The binder covered a mixed surface on a cyanobacterial P-II family nitrogen regulator: an acidic stretch of helix, several strands bearing hydrophobic and aromatic side chains, and a loop rich in prolines and acidic residues. It was a 90-residue minibinder that met this surface mostly with its own strands and loops.

Target sequence: MKKIEAIVLEEQVDAIKQSLEAAGYVGMTVFPVKGRGSEGGIDLRWRATTYTVDFLPKVLVMIVVNEDVLNHVISLIVRSCQAPEFDPDPDHRSEHAQSWGKIFVSPVEQAISIRTALQRR

Starting design: MSLLEQIKEVFGDNAEVKRYRASMVIKFPDNIRVKLYKLEDDDDDPDKNLYLLMVSRVRNGKISKARTYFFKGDGIPLDVLREALRYVRQ

Modelled complex:
Amino acid sequence: MKKIEAIVLEEQVDAIKQSLEAAGYVGMTVFPVKGRGSEGGIDLRWRATTYTVDFLPKVLVMIVVNEDVLNHVISLIVRSCQAPEFDPDPDHRSEHAQSWGKIFVSPVEQAISIRTALQRR
Amino acid sequence: MSLLEQIKEVFGDNAEVKRYRASMVIKFPDNIRVKLYKLEDDDDDPDKNLYLLMVSRVRNGKISKARTYFFKGDGIPLDVLREALRYVRQ
Repeated sequence: MKKIEAIVLEEQVDAIKQSLEAAGYVGMTVFPVKGRGSEGGIDLRWRATTYTVDFLPKVLVMIVVNEDVLNHVISLIVRSCQAPEFDPDPDHRSEHAQSWGKIFVSPVEQAISIRTALQRR
Repeated sequence: MSLLEQIKEVFGDNAEVKRYRASMVIKFPDNIRVKLYKLEDDDDDPDKNLYLLMVSRVRNGKISKARTYFFKGDGIPLDVLREALRYVRQ
């Protein structure tokens, strides 16, 4: 089994959820997180004042799947995120990892349903 | 006046609003989009709140114009909102 952890924008979560549900994948867990992009912190300038922002609000979407559906689930997530409407740095579009998200895949040794475990003698 | 009401005062009342945990996304007519992020939140001192305001115009599903603004406090300066609207309408 594999665990998928997708770090995405808040507005991308509904599209991911709808795409997965339409394909029959209903199990997902979401976590509010703060993320730092591949370029490090962001220096923001307004009215002669500079602010440094190290982390932006994002969402971690966690899904555990069997290996035979792993690539399909990844493709659904990627398609749901491929056209972001907003970019924190509009002068450097399409090349910013912060706008497009990132997916981590790791092995899961066991996934135990609490209900099924309680039914054991 | 809420931040949403301040934005609508300049951009108009015909708005589709979606609220998230740390942001608000607003769609206006003519494919104008506004996103407001709350980057820092201080319950004891609202003047320390830090916001990111992003405005864009979308054509054919892609961003054609975009600009980002930053401000502190509980109010968006009207000159910022008017400049943002003027920019995306060009």

All the structures and binding changes described here came from a computational model, and none was observed experimentally. Substitutions always refer to the binder, and each variant was built on, and compared with, the best design so far.

## Variant 1: L39V

The binder's Leu39, in a strand, rested against target Val53. Shortening it to valine was predicted to weaken binding, and the model could no longer place the binder reliably. Valine may have lacked the reach to keep that hydrophobic contact.

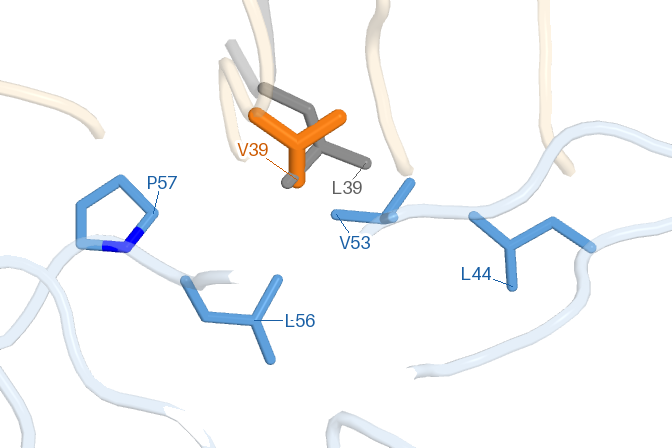
L39V near target Leu44, Val53, Leu56 and Pro57, with the old side chain gray, the new one orange and target residues blue. Here and below, any dashes link polar atoms that lie close in one sampled model; the description keeps to bonds found in a majority of the models.

## Variant 2: R21F and I63V

Binder loop residue Arg21 lay on target Pro32, and strand residue Ile63 touched target Glu85 and Phe86. Together, the substitutions were expected to enhance affinity greatly, and both were carried forward. Phe21 spread over the target's Val30, Pro32 and Val59 and made a backbone hydrogen bond to its Glu10, while Val63 kept only the Glu85 contact. An aromatic ring plausibly suited that nonpolar patch better than a charged group, though neither change was tested alone.

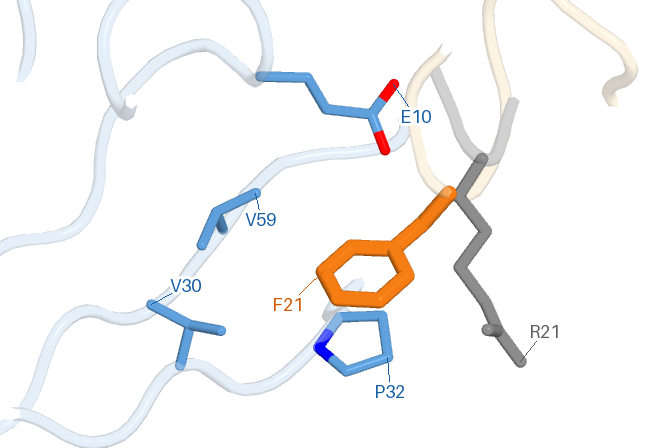
R21F with target Glu10, Val30, Pro32 and Val59.

## Variant 3: S23A and V80A

Binder Ser23 hydrogen-bonded to target Glu10 through both side chain and backbone, and helix residue Val80 leaned on target Trp46. The double alanine variant was far inferior by the score, with no dependable binding arrangement. Losing the hydroxyl, the hydrophobic contact or both could have been responsible.

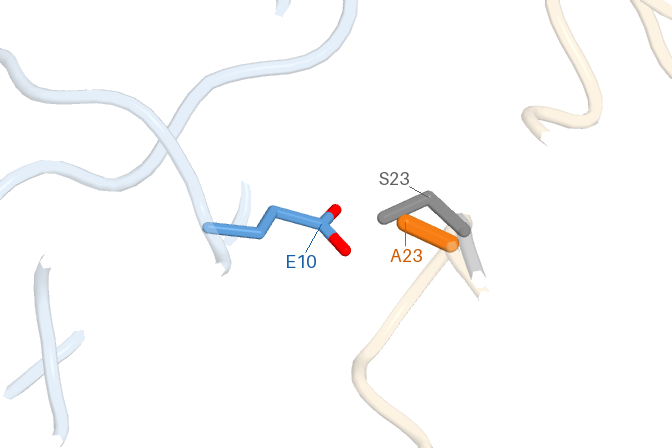
S23A beside target Glu10.

## Variant 4: A22E and K35Q

In the binder, loop residue Ala22 made a backbone hydrogen bond to target Glu10 and touched Pro57, while strand residue Lys35 formed a salt bridge with target Glu11 and lay against Phe86. Binding was predicted to weaken sharply, and the complex became uncertain. Adding a negative charge and removing a positive one probably both sat badly beside the target's glutamates.

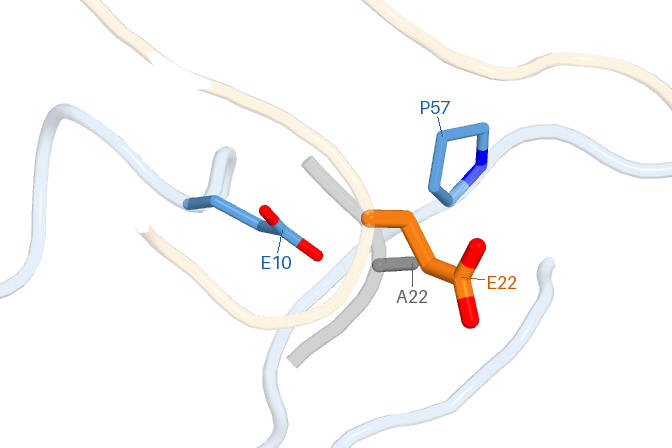
A22E with target Glu10 and Pro57.

## Variant 5: Y37S

Tyr37, on a binder strand, rested on target Pro57 and hydrogen-bonded to its backbone. Serine here was predicted to strengthen binding, and it joined the best design so far. Ser37 only grazed Pro57, and binder Ser23 lost its backbone bond to target Glu10, so the contacts did not explain the gain.

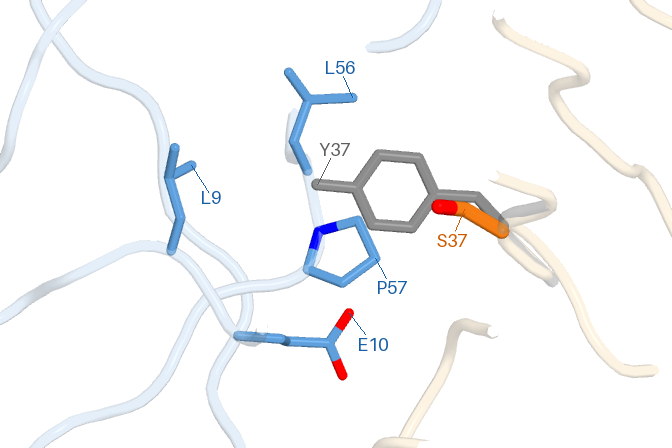
Y37S among target Leu9, Glu10, Leu56 and Pro57.

## Variant 6: K35P and L50P

Binder Lys35 contacted target Glu11 and Phe86, and binder Leu50 touched target Tyr51. The two prolines were expected to reduce affinity severely, and no trustworthy complex emerged. Both fell in strands, where proline's missing amide hydrogen can disrupt a sheet, and one also removed the salt bridge.

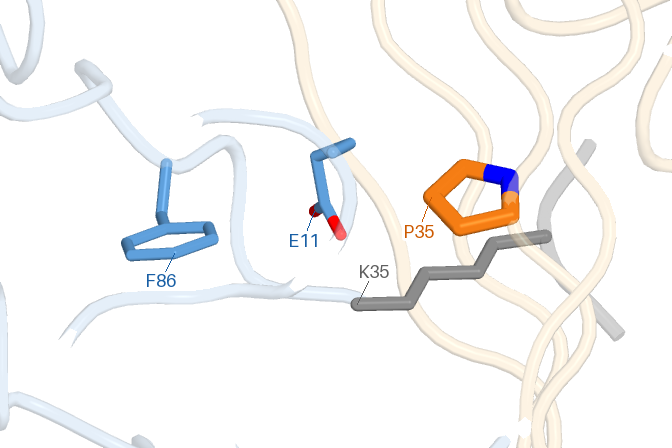
K35P with target Glu11 and Phe86.

## Variant 7: F21W and S56E

The binder's Phe21 covered target Val30, Pro32 and Val59, and its strand residue Ser56 hydrogen-bonded to the backbone of target Glu85. By the score, this variant was far inferior. Trp21 still covered the patch and reached target Val13, but Glu56 found no stable partner. The binder shifted, and its Val25 and Arg33 came off target Phe86. The larger ring or charge repulsion near the acidic loop may have displaced it.

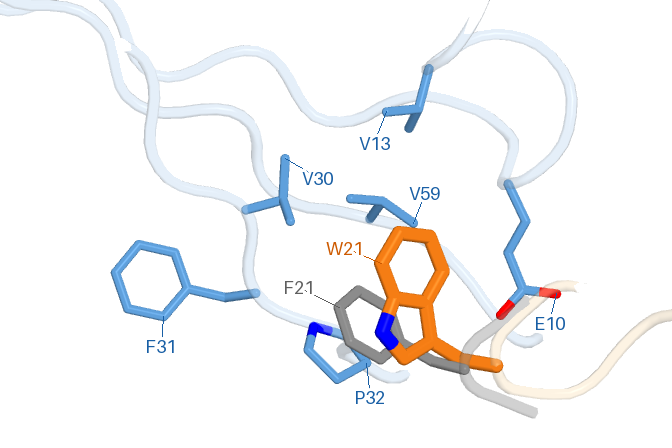
F21W with target Glu10, Val13, Val30, Pro32 and Val59.

## Variant 8: F70K

Binder strand residue Phe70 lay across target Leu44, Arg45, Trp46, Thr49 and Tyr51. Lysine in its place was expected to reduce affinity. It retained only Leu44 and Tyr51, and binder Leu50 and Tyr69 lost their contacts with the target's aromatic rings. A charged tip was probably a poor match for this largely hydrophobic site.

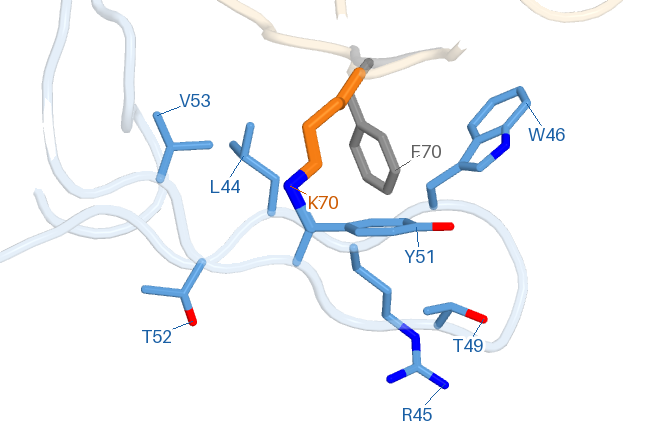
F70K against target Leu44, Arg45, Trp46, Thr49 and Tyr51.

## Variant 9: A22K and S23K

Binder Ala22 and Ser23 both hydrogen-bonded to target Glu10, with Ala22 also touching Pro57. A pair of lysines was predicted to weaken binding drastically, leaving the binder's position unresolved. Although opposite charges attract, Glu10 seemingly needed close, well-aimed hydrogen bonds that these long side chains could not preserve.

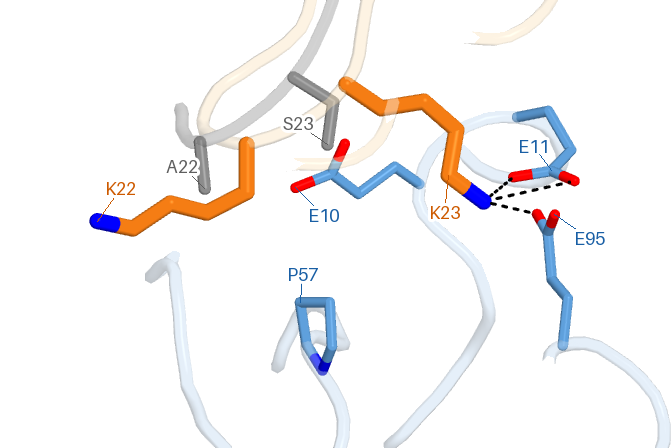
A22K and S23K near target Glu10, Glu11 and Pro57.

## Variant 10: A22H and R67E

Binder Ala22 sat by target Glu10 and Pro57, while strand residue Arg67 only brushed target Pro90. Predicted affinity was essentially unchanged, and the variant was not kept. His22 preserved the backbone bond, added a side-chain bond to Glu10 and reached target Pro32, but Glu67 came near the like-charged target Asp91. A gain and a penalty may have cancelled.

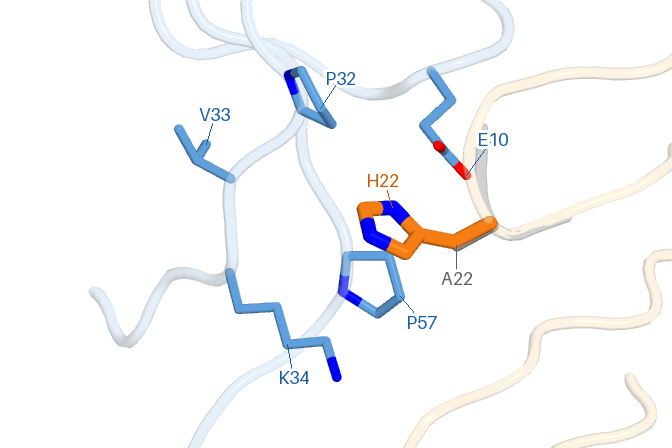
A22H with target Glu10, Pro32 and Pro57.

## Variant 11: V34I and F70L

Binder strand residue Val34 had marginal contact with target Phe86, and Phe70 occupied the site around target Trp46. This combination was superior by the score, so both substitutions were carried forward. Ile34 remained peripheral, while Leu70 held target Leu44, Trp46 and Tyr51. Binder Phe71 and Lys72 now met Trp46, and Ala66 met target Pro90, although a salt bridge from binder Asp79 to target Arg47 disappeared. Unlike lysine, leucine kept the site nonpolar and perhaps let its neighbours settle closer, but its share of the gain was not isolated.

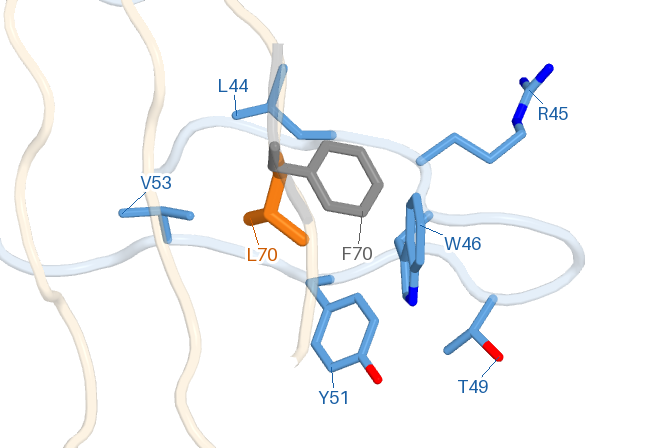
F70L with target Leu44, Trp46 and Tyr51.

## Variant 12: R33Y and K35R

On one binder strand, Arg33 and Lys35 formed salt bridges with target Glu85 and Glu11, respectively, and both touched Phe86. Affinity was expected to fall steeply. Arg35 kept its bridge, but Tyr33 could offer no charge to Glu85, and binder Thr68 lost its hydrogen bonds to the backbone of target Asp87 and Pro88. A looser hold on that loop was a plausible cause.

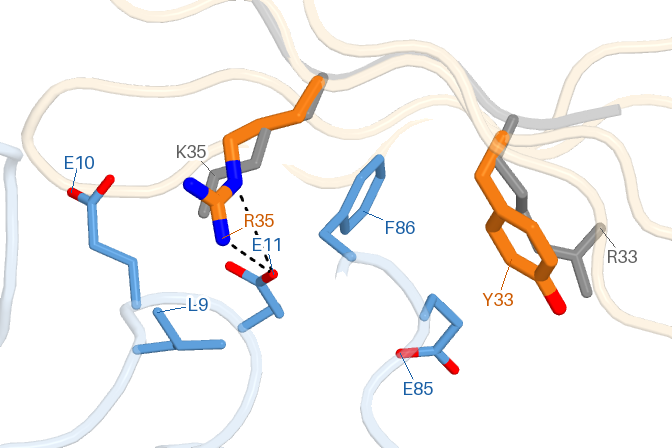
R33Y and K35R with target Glu11, Glu85 and Phe86.

## Variant 13: Y20R and A22N

Binder loop residue Tyr20 lay over target Glu10 and Glu11, close to where Ala22 bonded to Glu10. These substitutions were predicted to weaken binding greatly, and the model settled on no clear complex. Arginine's favourable charge apparently could not make up for losing the ring, altering position 22, or both.

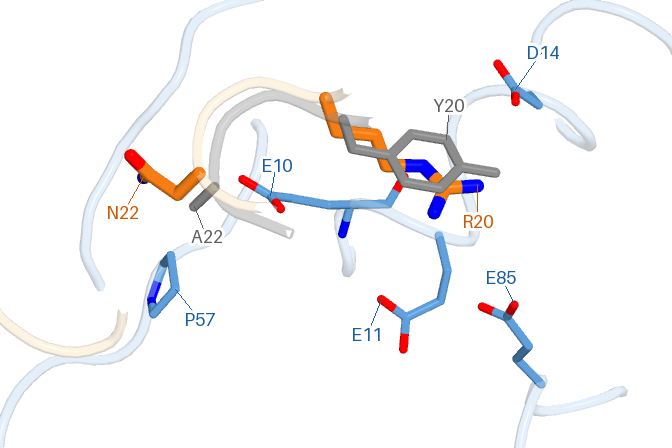
Y20R and A22N near target Glu10, Glu11, Asp14 and Pro57.

## Variant 14: Y20D and A66L

The binder's Tyr20 covered target Glu10 and Glu11, and its strand residue Ala66 touched target Pro90. The result was far inferior by the score. The binder moved: Asp20 scarcely reached Glu10, Leu66 went to target Glu85 and Phe86, and binder Phe21 and Ala22 lost their backbone bonds to Glu10. Repulsion at position 20 or crowding at 66 could have driven the shift.

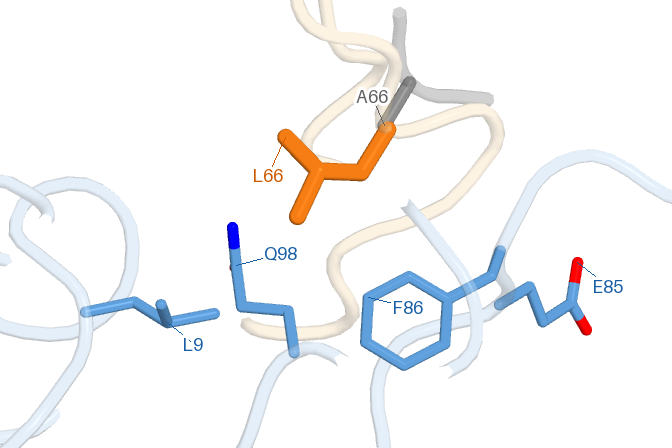
A66L near target Glu85 and Phe86, with the old binder laid onto the new pose.

## Variant 15: K35R and L39F

Binder Lys35 paired with target Glu11, while Leu39 touched target Val53 and Pro57 and made a backbone hydrogen bond to Lys34. A large reduction in affinity was expected, and the binder's placement became doubtful. Both changes kept the general chemistry but added bulk, which suggested a problem of fit at one or both sites.

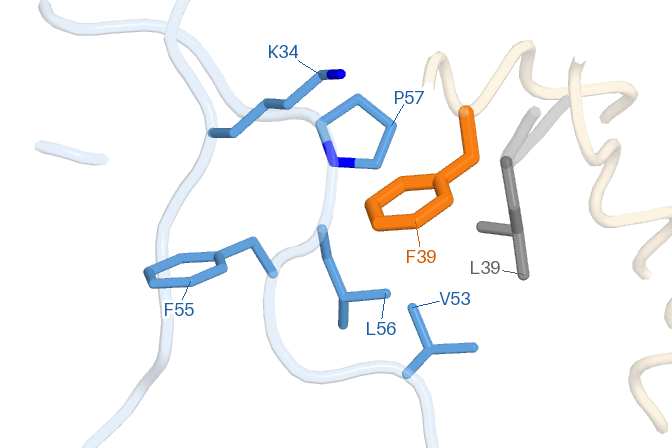
L39F with target Lys34, Val53 and Pro57.

## Variant 16: A22H and A66Y

Binder Ala22 contacted target Glu10 and Pro57, and Ala66 contacted target Pro90. This pairing was predicted to weaken binding substantially. His22 again bonded to Glu10, while Tyr66 pressed against target Phe86, Asp87 and Pro88. Binder Met54 lost Pro88, Thr68 lost its bond to Asp87, and Phe21 lost its bond to Glu10. Since histidine had been tolerated in variant 10, the bulky tyrosine was the likelier cause.

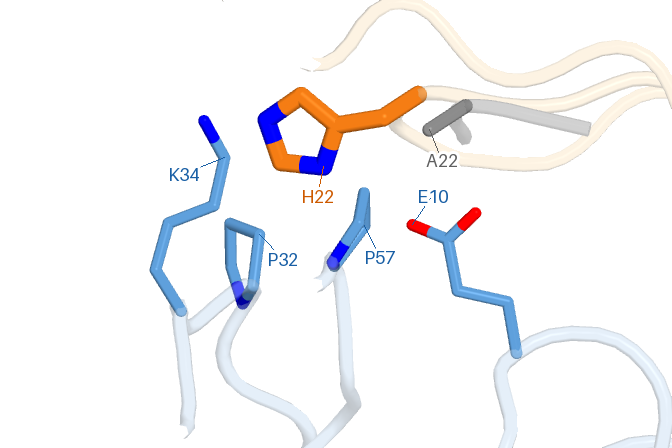
A22H beside target Glu10, Pro32, Lys34 and Pro57.

## Variant 17: F21L and K35M

Binder Phe21 filled the patch at target Val30, Pro32 and Val59, and Lys35 bridged to target Glu11. The variant proved far inferior by the score and gave no credible complex. Leucine offered less surface and methionine no charge, and either loss might have mattered.

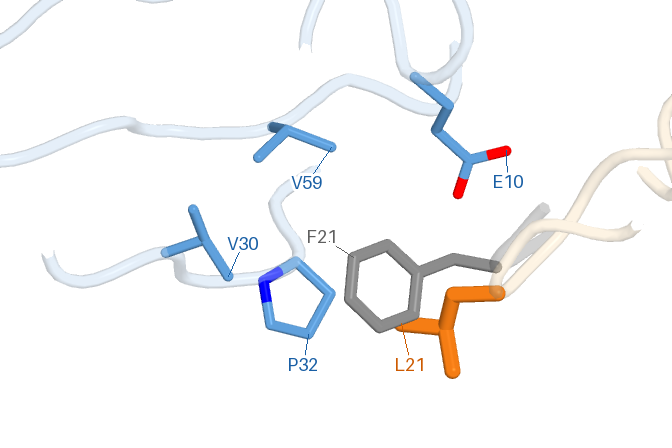
F21L with target Glu10, Val30, Pro32 and Val59.

## Variant 18: V25G and S56L

Binder strand residue Val25 rested on target Phe86, and Ser56 bonded to the backbone of target Glu85. The changes were expected to reduce affinity heavily, with no well-defined docking position. Glycine removed a hydrophobic contact and may have loosened the strand, while leucine may have crowded the target loop.

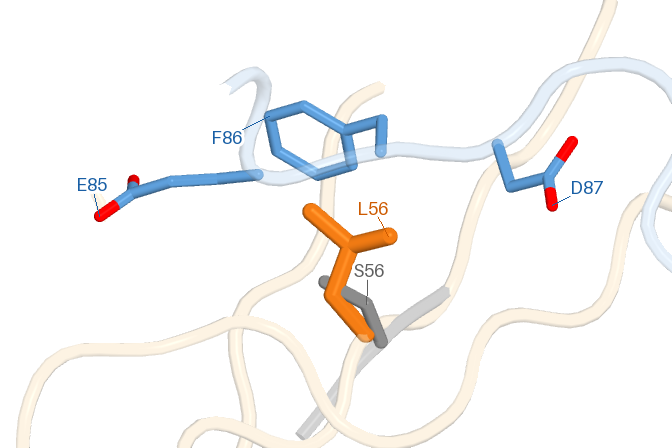
S56L near target Glu85, Phe86 and Asp87, with the variant laid onto the earlier design's pose.

## Variant 19: S56V

Here the binder's Ser56, hydrogen-bonded to the backbone of target Glu85, was changed alone. Predicted binding stayed about level, and serine was retained. Val56 touched target Phe86 instead, and contacts elsewhere were both gained and lost. The hydrogen bond therefore seemed replaceable by a small hydrophobic contact.

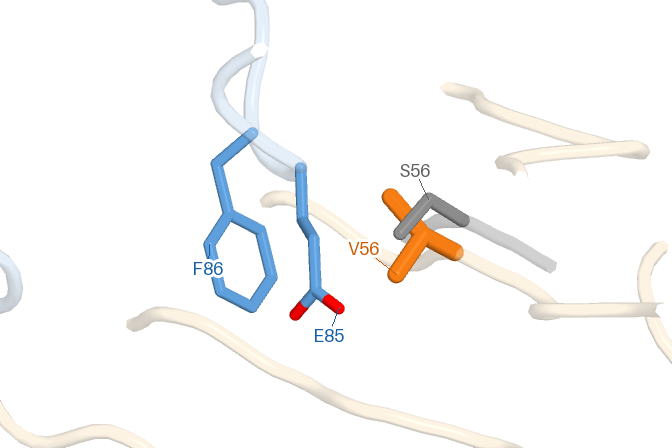
S56V with target Glu85 and Phe86.

## What the predictions favoured

The best design overall was variant 11, carrying R21F, V34I, Y37S, I63V and F70L. It was far superior to the start by the score, and its interface was modelled with confidence.

Final design: MSLLEQIKEVFGDNAEVKRYFASMVIKFPDNIRIKLSKLEDDDDDPDKNLYLLMVSRVRNGKVSKARTYLFKGDGIPLDVLREALRYVRQ

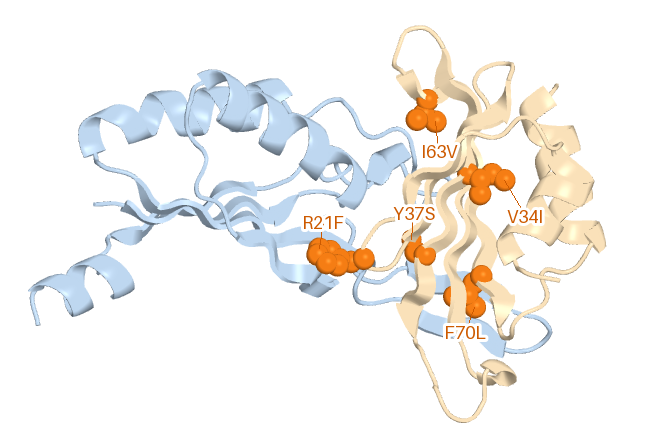
The whole final complex, with the target pale blue, the binder pale orange and side chains that differ from the start as orange spheres.

At the target's acidic helix, the predictions favoured hydrogen bonds to Glu10 from the backbone of binder residues 21 and 22 and the hydroxyl of Ser23, with Tyr20 alongside and Lys35 paired with Glu11. Every variant replacing Lys35 fared much worse, though each carried a second substitution.

The target's hydrophobic patches favoured nonpolar side chains of the right size: phenylalanine at binder position 21 for Val30, Pro32 and Val59, leucine at 39 for Val53 and Pro57, and leucine at 70 for Leu44, Trp46 and Tyr51. At binder position 37, serine was preferred to tyrosine.

The target loop from Glu85 to Pro90 was held by binder Val25 and Met54 against Phe86, Arg33 paired with Glu85, and Thr68 bonded to the backbone, with small residues favoured at 56 and 66. With the caveat that most changes came in pairs, the predictions argued against bulk beside this loop, acidic residues facing the target's acidic helix, charge at the Trp46 site, and proline or glycine in the contacting strands.